Q: The target is an aldose 1-epimerase from Prevotellaceae, possibly a single domain: MEQIKNEHLTIGISAHGAELQSIKDSDGKEYLWQANPSIWGRHSPILFPIVCGLWNDTCRIDGKEFNMSRHGFARDTDFTLVAQGKEKVVYAMHENEETLKVYPYHFNLAVSYRLAKNKIKVVWHVENTGRKEMYFQIGGHPAFLIPGLLPSEPMHGRLRLDDTEPRRIFGNVKGCVTPEHSAVVTEEGILSFDEELFKDDALIFDHSQLHKVSLLNHENKAEVSVEFKAPAVGIWSPYGKNAPFVCIEPWYGIADWADYDGEFKDKYLMNKLLPGASFMSEYTITIGETDED

The starting design is a 78-residue minibinder: MKELEEIFNKGMKILKKEGNKEALYLIRLYNMILKIAIQNYPDDKELINNLLSRMEKFHKKHGLTKYYKKIYAFYKSQ

Computed backbone of the complex, before any changes:
């Protein structure tokens, strides 16, 4: 596990999945879920080349059927540490024999983490190194410890959304989505949650409705914020586990529609790269105040 | 960037002829990240110098140093 730090933060990253595994402030307080496998065995996986699941774990690429499990293979792949500064690390991988069995594209994928004051920038870079058009999805999945939750309490907390009347879709049909949207009731952008909110799996907001989600403490101050330009965000915790965390997940992608029978390239929120083209985007985790607070 | 790609292609071609799959895998990653760093983080000299140091160690191990020397001289002095 590599560690980088500045005056505000110390973060730990694993080469396995290029996964952020620890966020500590200058007082040593941990903000990420520590992956107790009896509840949920990950911290902050990178999702590539799909976000969420395919209908029946299958997709069709140029008429051929391929099988890929939920969230794709990147989170279970060993990346190479290719560069490191005082406040930045860069991990990279490219296709191999195993990835080609489930995803017949040639690509480079780089994931970097950079500290700037009380912020962590998570940067993705995807390059199509093949001769045909490449299709992919990519996302983050950081799990944050809920501020102020006592070990004896049932799981609960509050989020601030930067839209006061957002509309969600559901990912509760075998891990796939349906197109109907429902209003989510907030109190001036504040969404209170307990386990029941996740009974039907993640809250999913598409259509670029949200660009900032904050996890609040008991005084309604943001303790963790996630800022993103991604067109979708998932908010999730495992139902029935009394989990002391919530995930805030920026997504350039989404699950299949239930009963989807189209080509992989035609999936909702699919990204396309012509041969030789690159995609680059980022999201930012802030511990404490953001610039807009 | 044309000259950089020509050097990259030469390094990969040499390792491909030698049949060293592990080295061929790593050289692709280094070539990619150097390109990304130059294009997107040209002022991050600590990162670029660290990357070039890692690449130089790798190139020395695989007999590629003479093909990449122009890269070290040009980008380390920036």
């Amino acid at each position: 596990m590599e560690q980088i730090k500045n005056e505000h933060l110390t973060i730990g990253i694993s080469a396995h999945g290029a996964e952020l595994q620890s966020i500590k402030d200058s007082d040593g307080k941990e903000y990420l879920w520590q992956a107790n496998p009896s509840i949920w065995g990950r911290h902050s996986p990178i999702l590539f080349p799909i976000v969420c699941g395919l209908w029946n774990d299958t997709c069709r690429i140029d008429g051929k059927e391929f099988n890929m499990s939920r969230h794709g293979f990147a989170r279970d792949t060993d990346f190479t540490l290719v560069a490191q500064g005082k406040e930045k690390v860069v991990y990279a991988m490219h296709e191999n024999e195993e990835t080609l069995k489930v995803y017949p594209y040639h690509f480079n994928l780089a994931v970097s983490y950079r500290l700037a004051k009380n912020k962590i920038k998570v940067v993705w870079h995807v390059e199509n190194t093949g001769r045909k058009e490449m299709y992919f999805q990519i996302g983050g999945h950081p799990a944050f410890l809920i501020p102020g939750l006592l070990p004896s309490e049932p799981m609960h907390g509050r989020l601030r959304l930067d839209d006061t009347e957002p509309r969600r879709i559901f990912g509760n049909v075998k891990g796939c989505v349906t197109p109907e949207h429902s209003a989510v009731v907030t109190e001036e952008g504040i969404l209170s949650f307990d386990e029941e909110l996740f009974k039907d799996d993640a809250l999913i907001f598409d259509h670029s409705q949200l660009h900032k989600v904050s996890l609040l403490n008991h005084e309604n101050k943001a303790e963790v914020s996630v800022e993103f330009k991604a067109p979708a965000v998932g908010i999730w915790s495992p139902y029935g586990k009394n989990a002391p965390f919530v995930c805030i997940e920026p997504w350039y992608g989404i699950a299949d529609w239930a009963d989807y029978d189209g080509e992989f390239k035609d999936k909702y929120l699919m990204n396309k790269l012509l041969p030789g083209a690159s995609f680059m985007s980022e999201y930012t985790i802030t511990i404490g105040e953001t610039d807009e607070d | 960037m044309k000259e950089l790609e020509e050097i990259f292609n030469k390094g990969m071609k040499i390792l491909k002829k030698e049949g060293n799959k592990e080295a061929l895998y790593l050289i692709r990653l280094y070539n990619m990240i150097l390109k990304i760093a130059i294009q997107n983080y040209p002022d991050d000299k600590e990162l670029i110098n660290n990357l070039l140091s890692r690449m130089e160690k790798f190139h020395k191990k695989h007999g590629l140093t003479k093909y990449y020397k122009k890269i070290y001289a040009f980008y380390k002095s920036q």

How does it sit?

A: The structures and binding outcomes here are all computed, not measured. The binder's second helix lies across the target's strands, while the following loop and third helix reach the stretch from target Leu81 to Lys88.

Q: In the second helix, binder Leu29 rests against target Thr80, Ala92, Met93 and His94. Does L29F improve binding, or is it a liability?

A: It's predicted to be a major liability. The ring adds target Val82 and Asn108, but binder Tyr25 and Arg28 lose their hydrogen bonds to target His94. Its bulk probably displaces these neighbours.

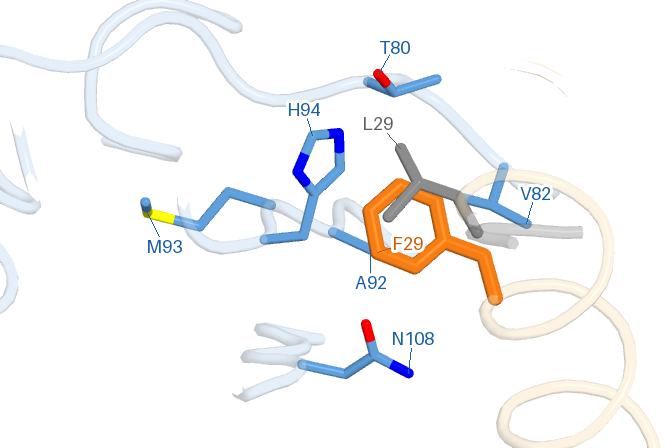
L29F beside target Ala92 and His94, with the old side chain gray, the new one orange and target residues blue. In every panel, a dashed line is a polar contact in that particular model; the text goes by what most predictions agree on, which may be fewer bonds.

Q: Binder Arg28 hydrogen-bonds to target His94, Asn108, Thr129 and the Phe107 backbone, and forms a salt bridge with Glu95. Is the R28F variant an improvement?

A: No, it's a large predicted step backward. No reliable pose emerges, plausibly because phenylalanine can supply none of those polar links.

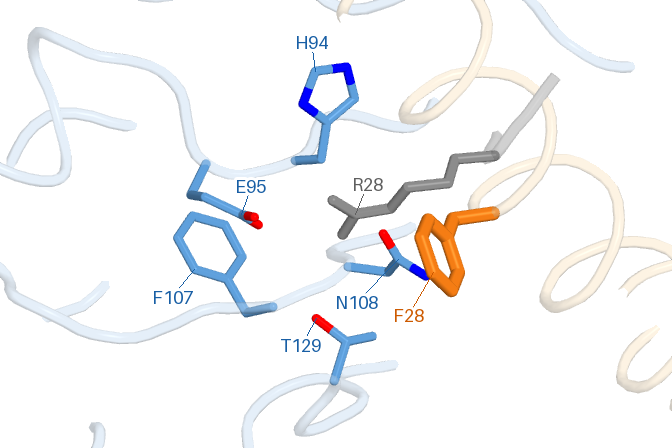
R28F among target His94, Glu95, Asn108 and Thr129.

Q: One turn along, binder Met32 touches only target Asn108. Would M32F be worth keeping?

A: Yes, predicted binding improves greatly, and this variant becomes the parent. Phe32 spans target Ala92, Asn108, Leu109, Ala110 and Glu127, suggesting that a flat ring suits these strands. Binder Asp44 gains a salt bridge to target Arg114, while binder Asn40 and Tyr41 leave target Met280.

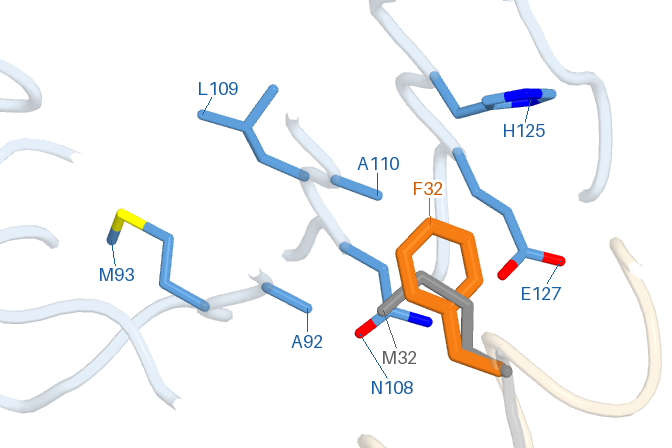
M32F against target Asn108, Ala110 and Glu127.

Q: Earlier in that helix, binder Tyr25 lies against target His94 and hydrogen-bonds to its backbone. Does Y25L favour binding or disfavour it?

A: It disfavours it in the prediction. Leucine still touches target His94, but its side chain cannot make that bond, and binder Arg28 loses its links to target His94 and Phe107. Greasy contact alone seems insufficient.

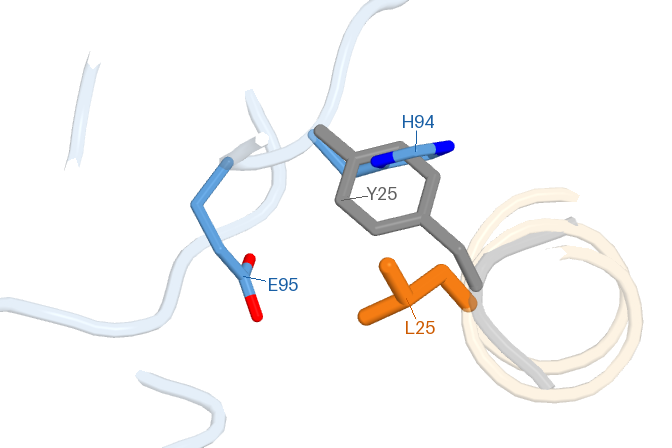
Y25L near target His94 and Glu95, with the old binder laid onto the new pose.

Q: With Phe32 in the binder, its Leu29 still meets target Thr80, Ala92, Met93 and His94. Is L29F a help or a liability here?

A: A severe liability again, as modelled. The ring trades target Thr80 for Val82, and the same hydrogen bonds to His94 disappear. Crowding remains the likely cause.

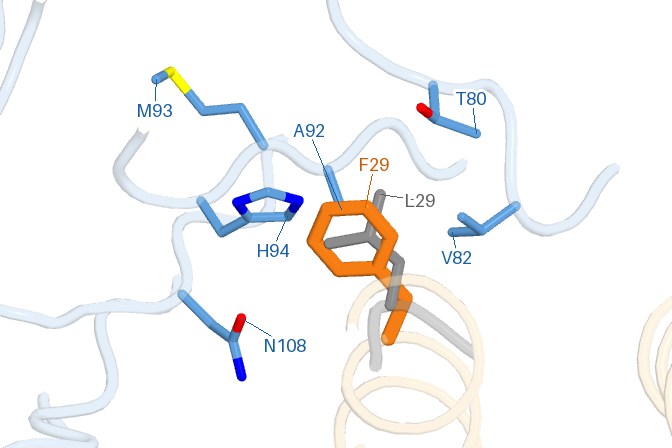
L29F in the Phe32 parent, near target Val82 and His94.

Q: Binder Ile33, also in the second helix, contacts target Val82, Val90 and Ala92. Does I33Y improve on the parent?

A: Yes, it's a predicted improvement, carried forward alongside M32F. Tyr33 keeps both valines and reaches target Ala110 instead of Ala92. The longer aromatic side chain probably covers this hydrophobic patch better.

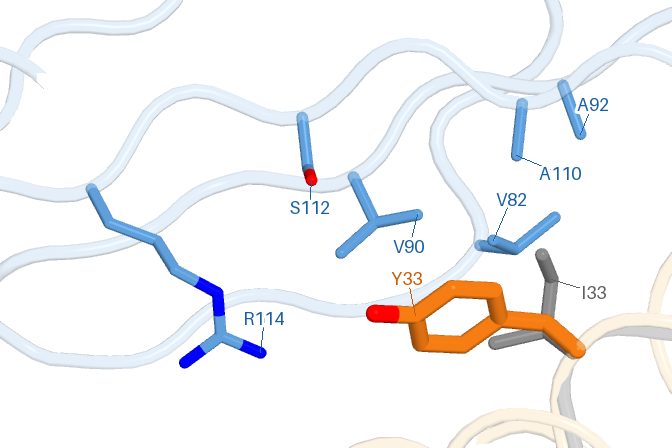
I33Y beside target Val82, Val90 and Ala110.

Q: In the binder's loop, Asp44 forms salt bridges with target Lys88 and Arg114. Would D44Y be worth adopting?

A: Not especially; computed binding barely changes, so aspartate stays. Tyrosine lies against both residues and hydrogen-bonds to Arg114, which may offset the lost charge pairing.

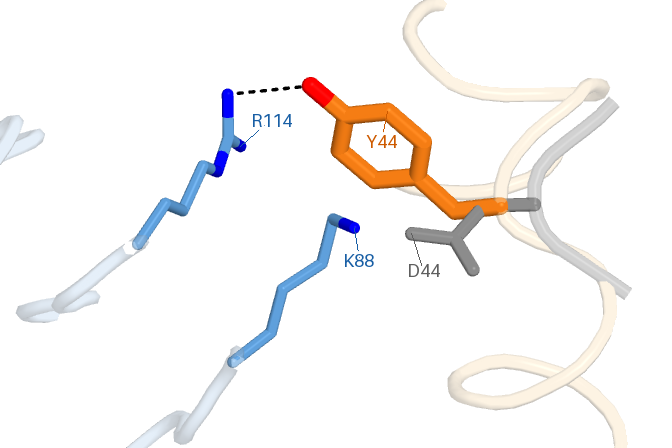
D44Y beside target Lys88 and Arg114.

Q: Binder Phe32 now covers target Asn108, Leu109, Ala110 and Glu127. Does F32N favour binding or disfavour it?

A: Neither, the prediction suggests, and the parent stands. Asparagine touches only target Asn108 but hydrogen-bonds to it, perhaps compensating for the ring's broader coverage.

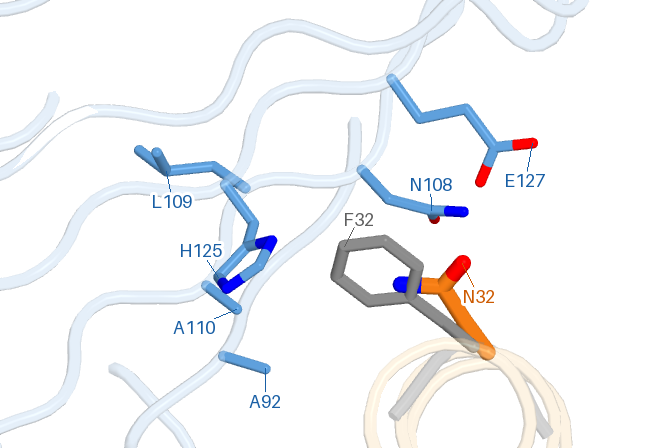
F32N near target Asn108, Ala110 and Glu127.

Q: Binder Tyr33 lies over target Val82, Val90 and Ala110. Does Y33S improve binding, or is it a liability?

A: It's a predicted liability. Serine retains only target Val82, and is probably too small and polar to cover the patch.

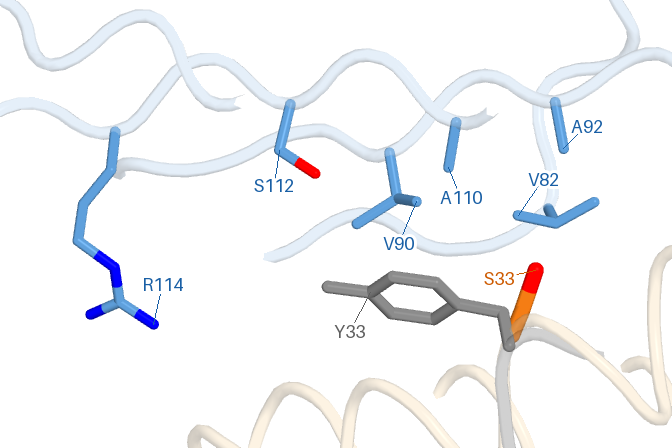
Y33S facing target Val82, Val90 and Ala110.

Q: In the third helix, binder Arg54 leans on target Leu81. Is the R54Q variant better than the parent?

A: No, it's modelled as on par and isn't kept. Glutamine makes no lasting target contact, so touching Leu81 appears dispensable.

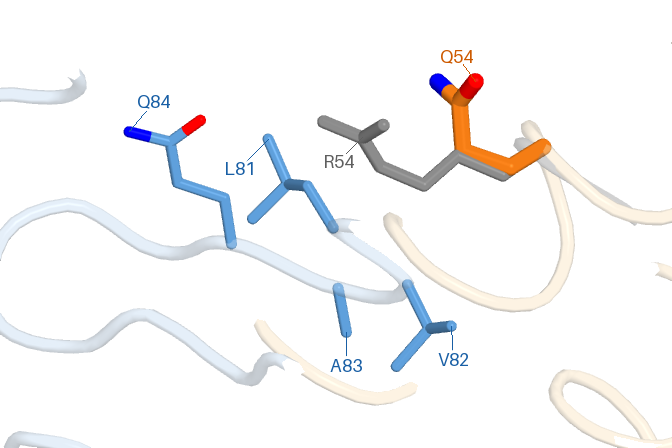
R54Q near target Leu81 through Gln84.

Q: Binder Tyr25 still touches target His94 and bonds to its backbone. Would Y25R be worth keeping?

A: Not especially; expected binding hardly moves, so tyrosine stays. Arginine remains against target His94 and hydrogen-bonds to Thr80, although binder Arg28 loses its bond to that histidine. Unlike leucine, arginine offers a replacement polar link, which may explain the tolerance.

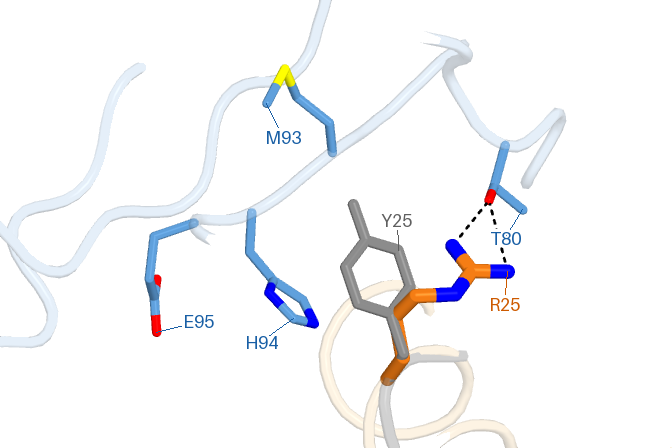
Y25R beside target Thr80 and His94.

Q: Back at binder Arg54, which touches target Leu81, does R54S favour binding or disfavour it?

A: It disfavours predicted binding. Serine has no stable target contact, and binder Leu51 replaces Leu47 against target Ala83. Glutamine also gives up Leu81, so the contacts don't clearly explain the difference.

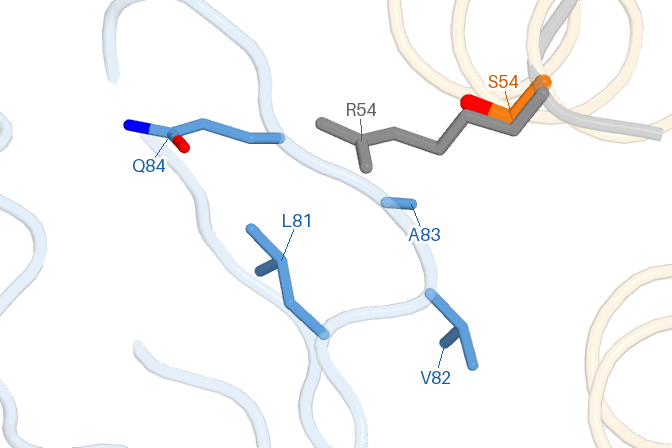
R54S near target Leu81 and Ala83.

Q: Binder Asn9, in the first helix, has no consistent contact with the target. Is N9E a help or a liability?

A: Neither; it's predicted to be neutral and is left out. Glutamate also stays off the interface. A salt bridge appears between binder Glu46 and target Lys88, without evident benefit.

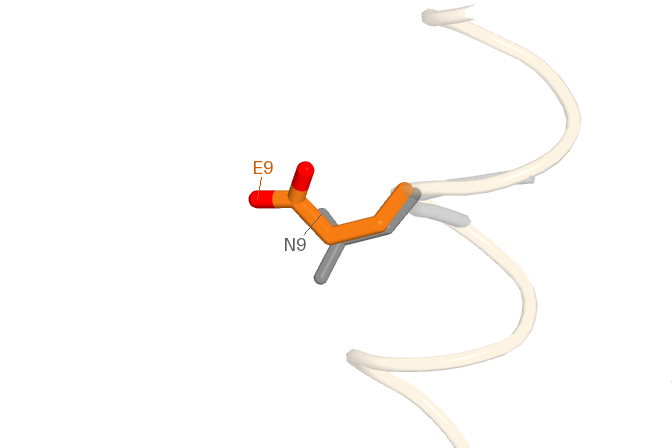
N9E, with no target residue close enough to draw.

Q: F32I replaces the binder ring lying over target Asn108, Leu109, Ala110 and Glu127. Is that an improvement over the parent?

A: No, the prediction is far worse. Isoleucine only grazes target His125 and Glu127, and the pose shifts. Binder Tyr25 and Tyr33 find new hydrogen bonds, but Tyr25 and Arg28 lose theirs to target His94. A branched aliphatic group may sit poorly on this surface.

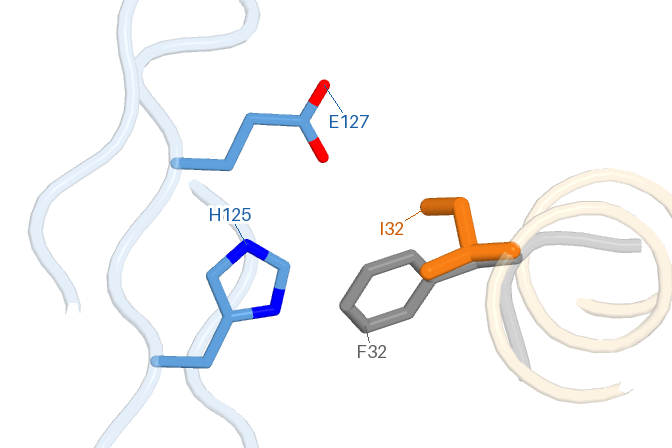
F32I near target His125 and Glu127, with the old binder laid onto the new pose.

Q: Further along the second helix, binder Ile36 contacts target His125. Would I36L be worth adopting?

A: No, modelled binding declines. Leucine still meets His125, but binder Asp44 loses its salt bridge to target Arg114, and binder Leu47 leaves target Ala83. The altered shape may nudge the loop and third helix.

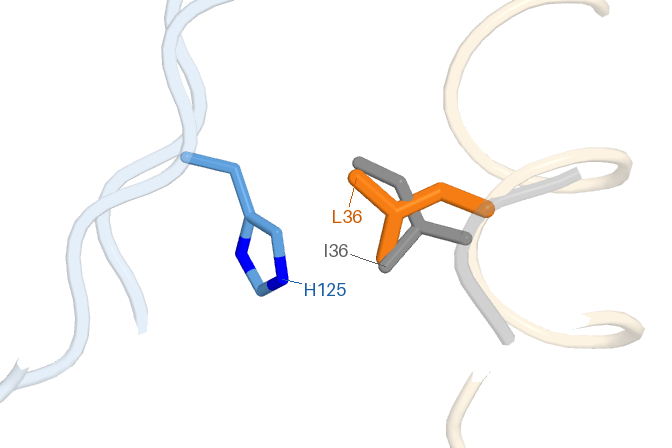
I36L beside target His125.

Q: At binder Phe32, over target Asn108 through Ala110 and Glu127, does F32L favour binding or disfavour it?

A: It strongly disfavours it in the prediction. Leucine merely brushes target Asn108, His125 and Glu127. Despite new polar links elsewhere, binder Tyr25 and Arg28 again lose their bonds to target His94. Shape may matter more than hydrophobicity, since phenylalanine and asparagine both end in flat groups, which methionine, isoleucine and leucine lack.

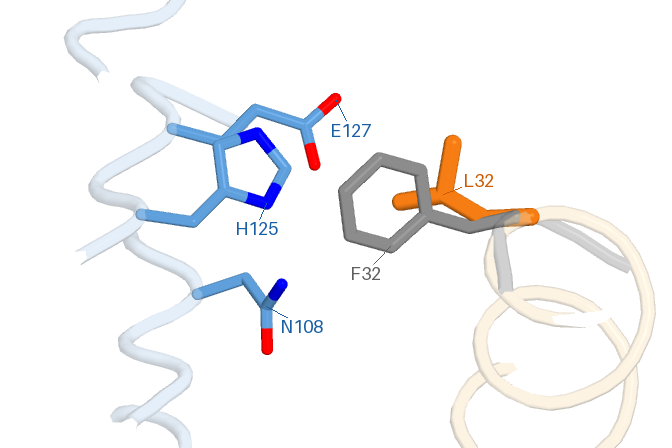
F32L near target Asn108, His125 and Glu127, with the old binder laid onto the new pose.

Q: Which design comes out best overall?

A: The one with the substitutions M32F and I33Y. Its interface is confidently modelled, and it is predicted to bind far better than the start: MKELEEIFNKGMKILKKEGNKEALYLIRLYNFYLKIAIQNYPDDKELINNLLSRMEKFHKKHGLTKYYKKIYAFYKSQ

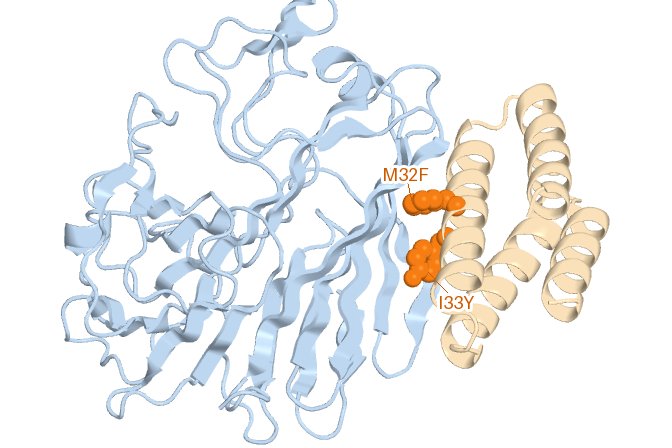
The final complex, with the target pale blue, the binder pale orange and the substituted side chains as orange spheres.

Q: What does this target want from a binder?

A: The predictions favour a helix across its strands that combines polar anchoring with well-fitted hydrophobic contact. Binder Arg28 supplies the network around target His94, Glu95 and Asn108, supported by a long hydrogen-bonding side chain, tyrosine or arginine, at position 25. Binder position 32 does best with phenylalanine or asparagine against target Asn108, and position 33 with tyrosine over target Val82, Val90 and Ala110.

At the edges, binder position 44 accepts aspartate or tyrosine, and 54 accepts arginine or glutamine. The predictions favour retaining binder Leu29 and Ile36, and avoiding phenylalanine at 28 or 29, branched aliphatic residues at 32, leucine at 25 or 36, and serine at 33 or 54.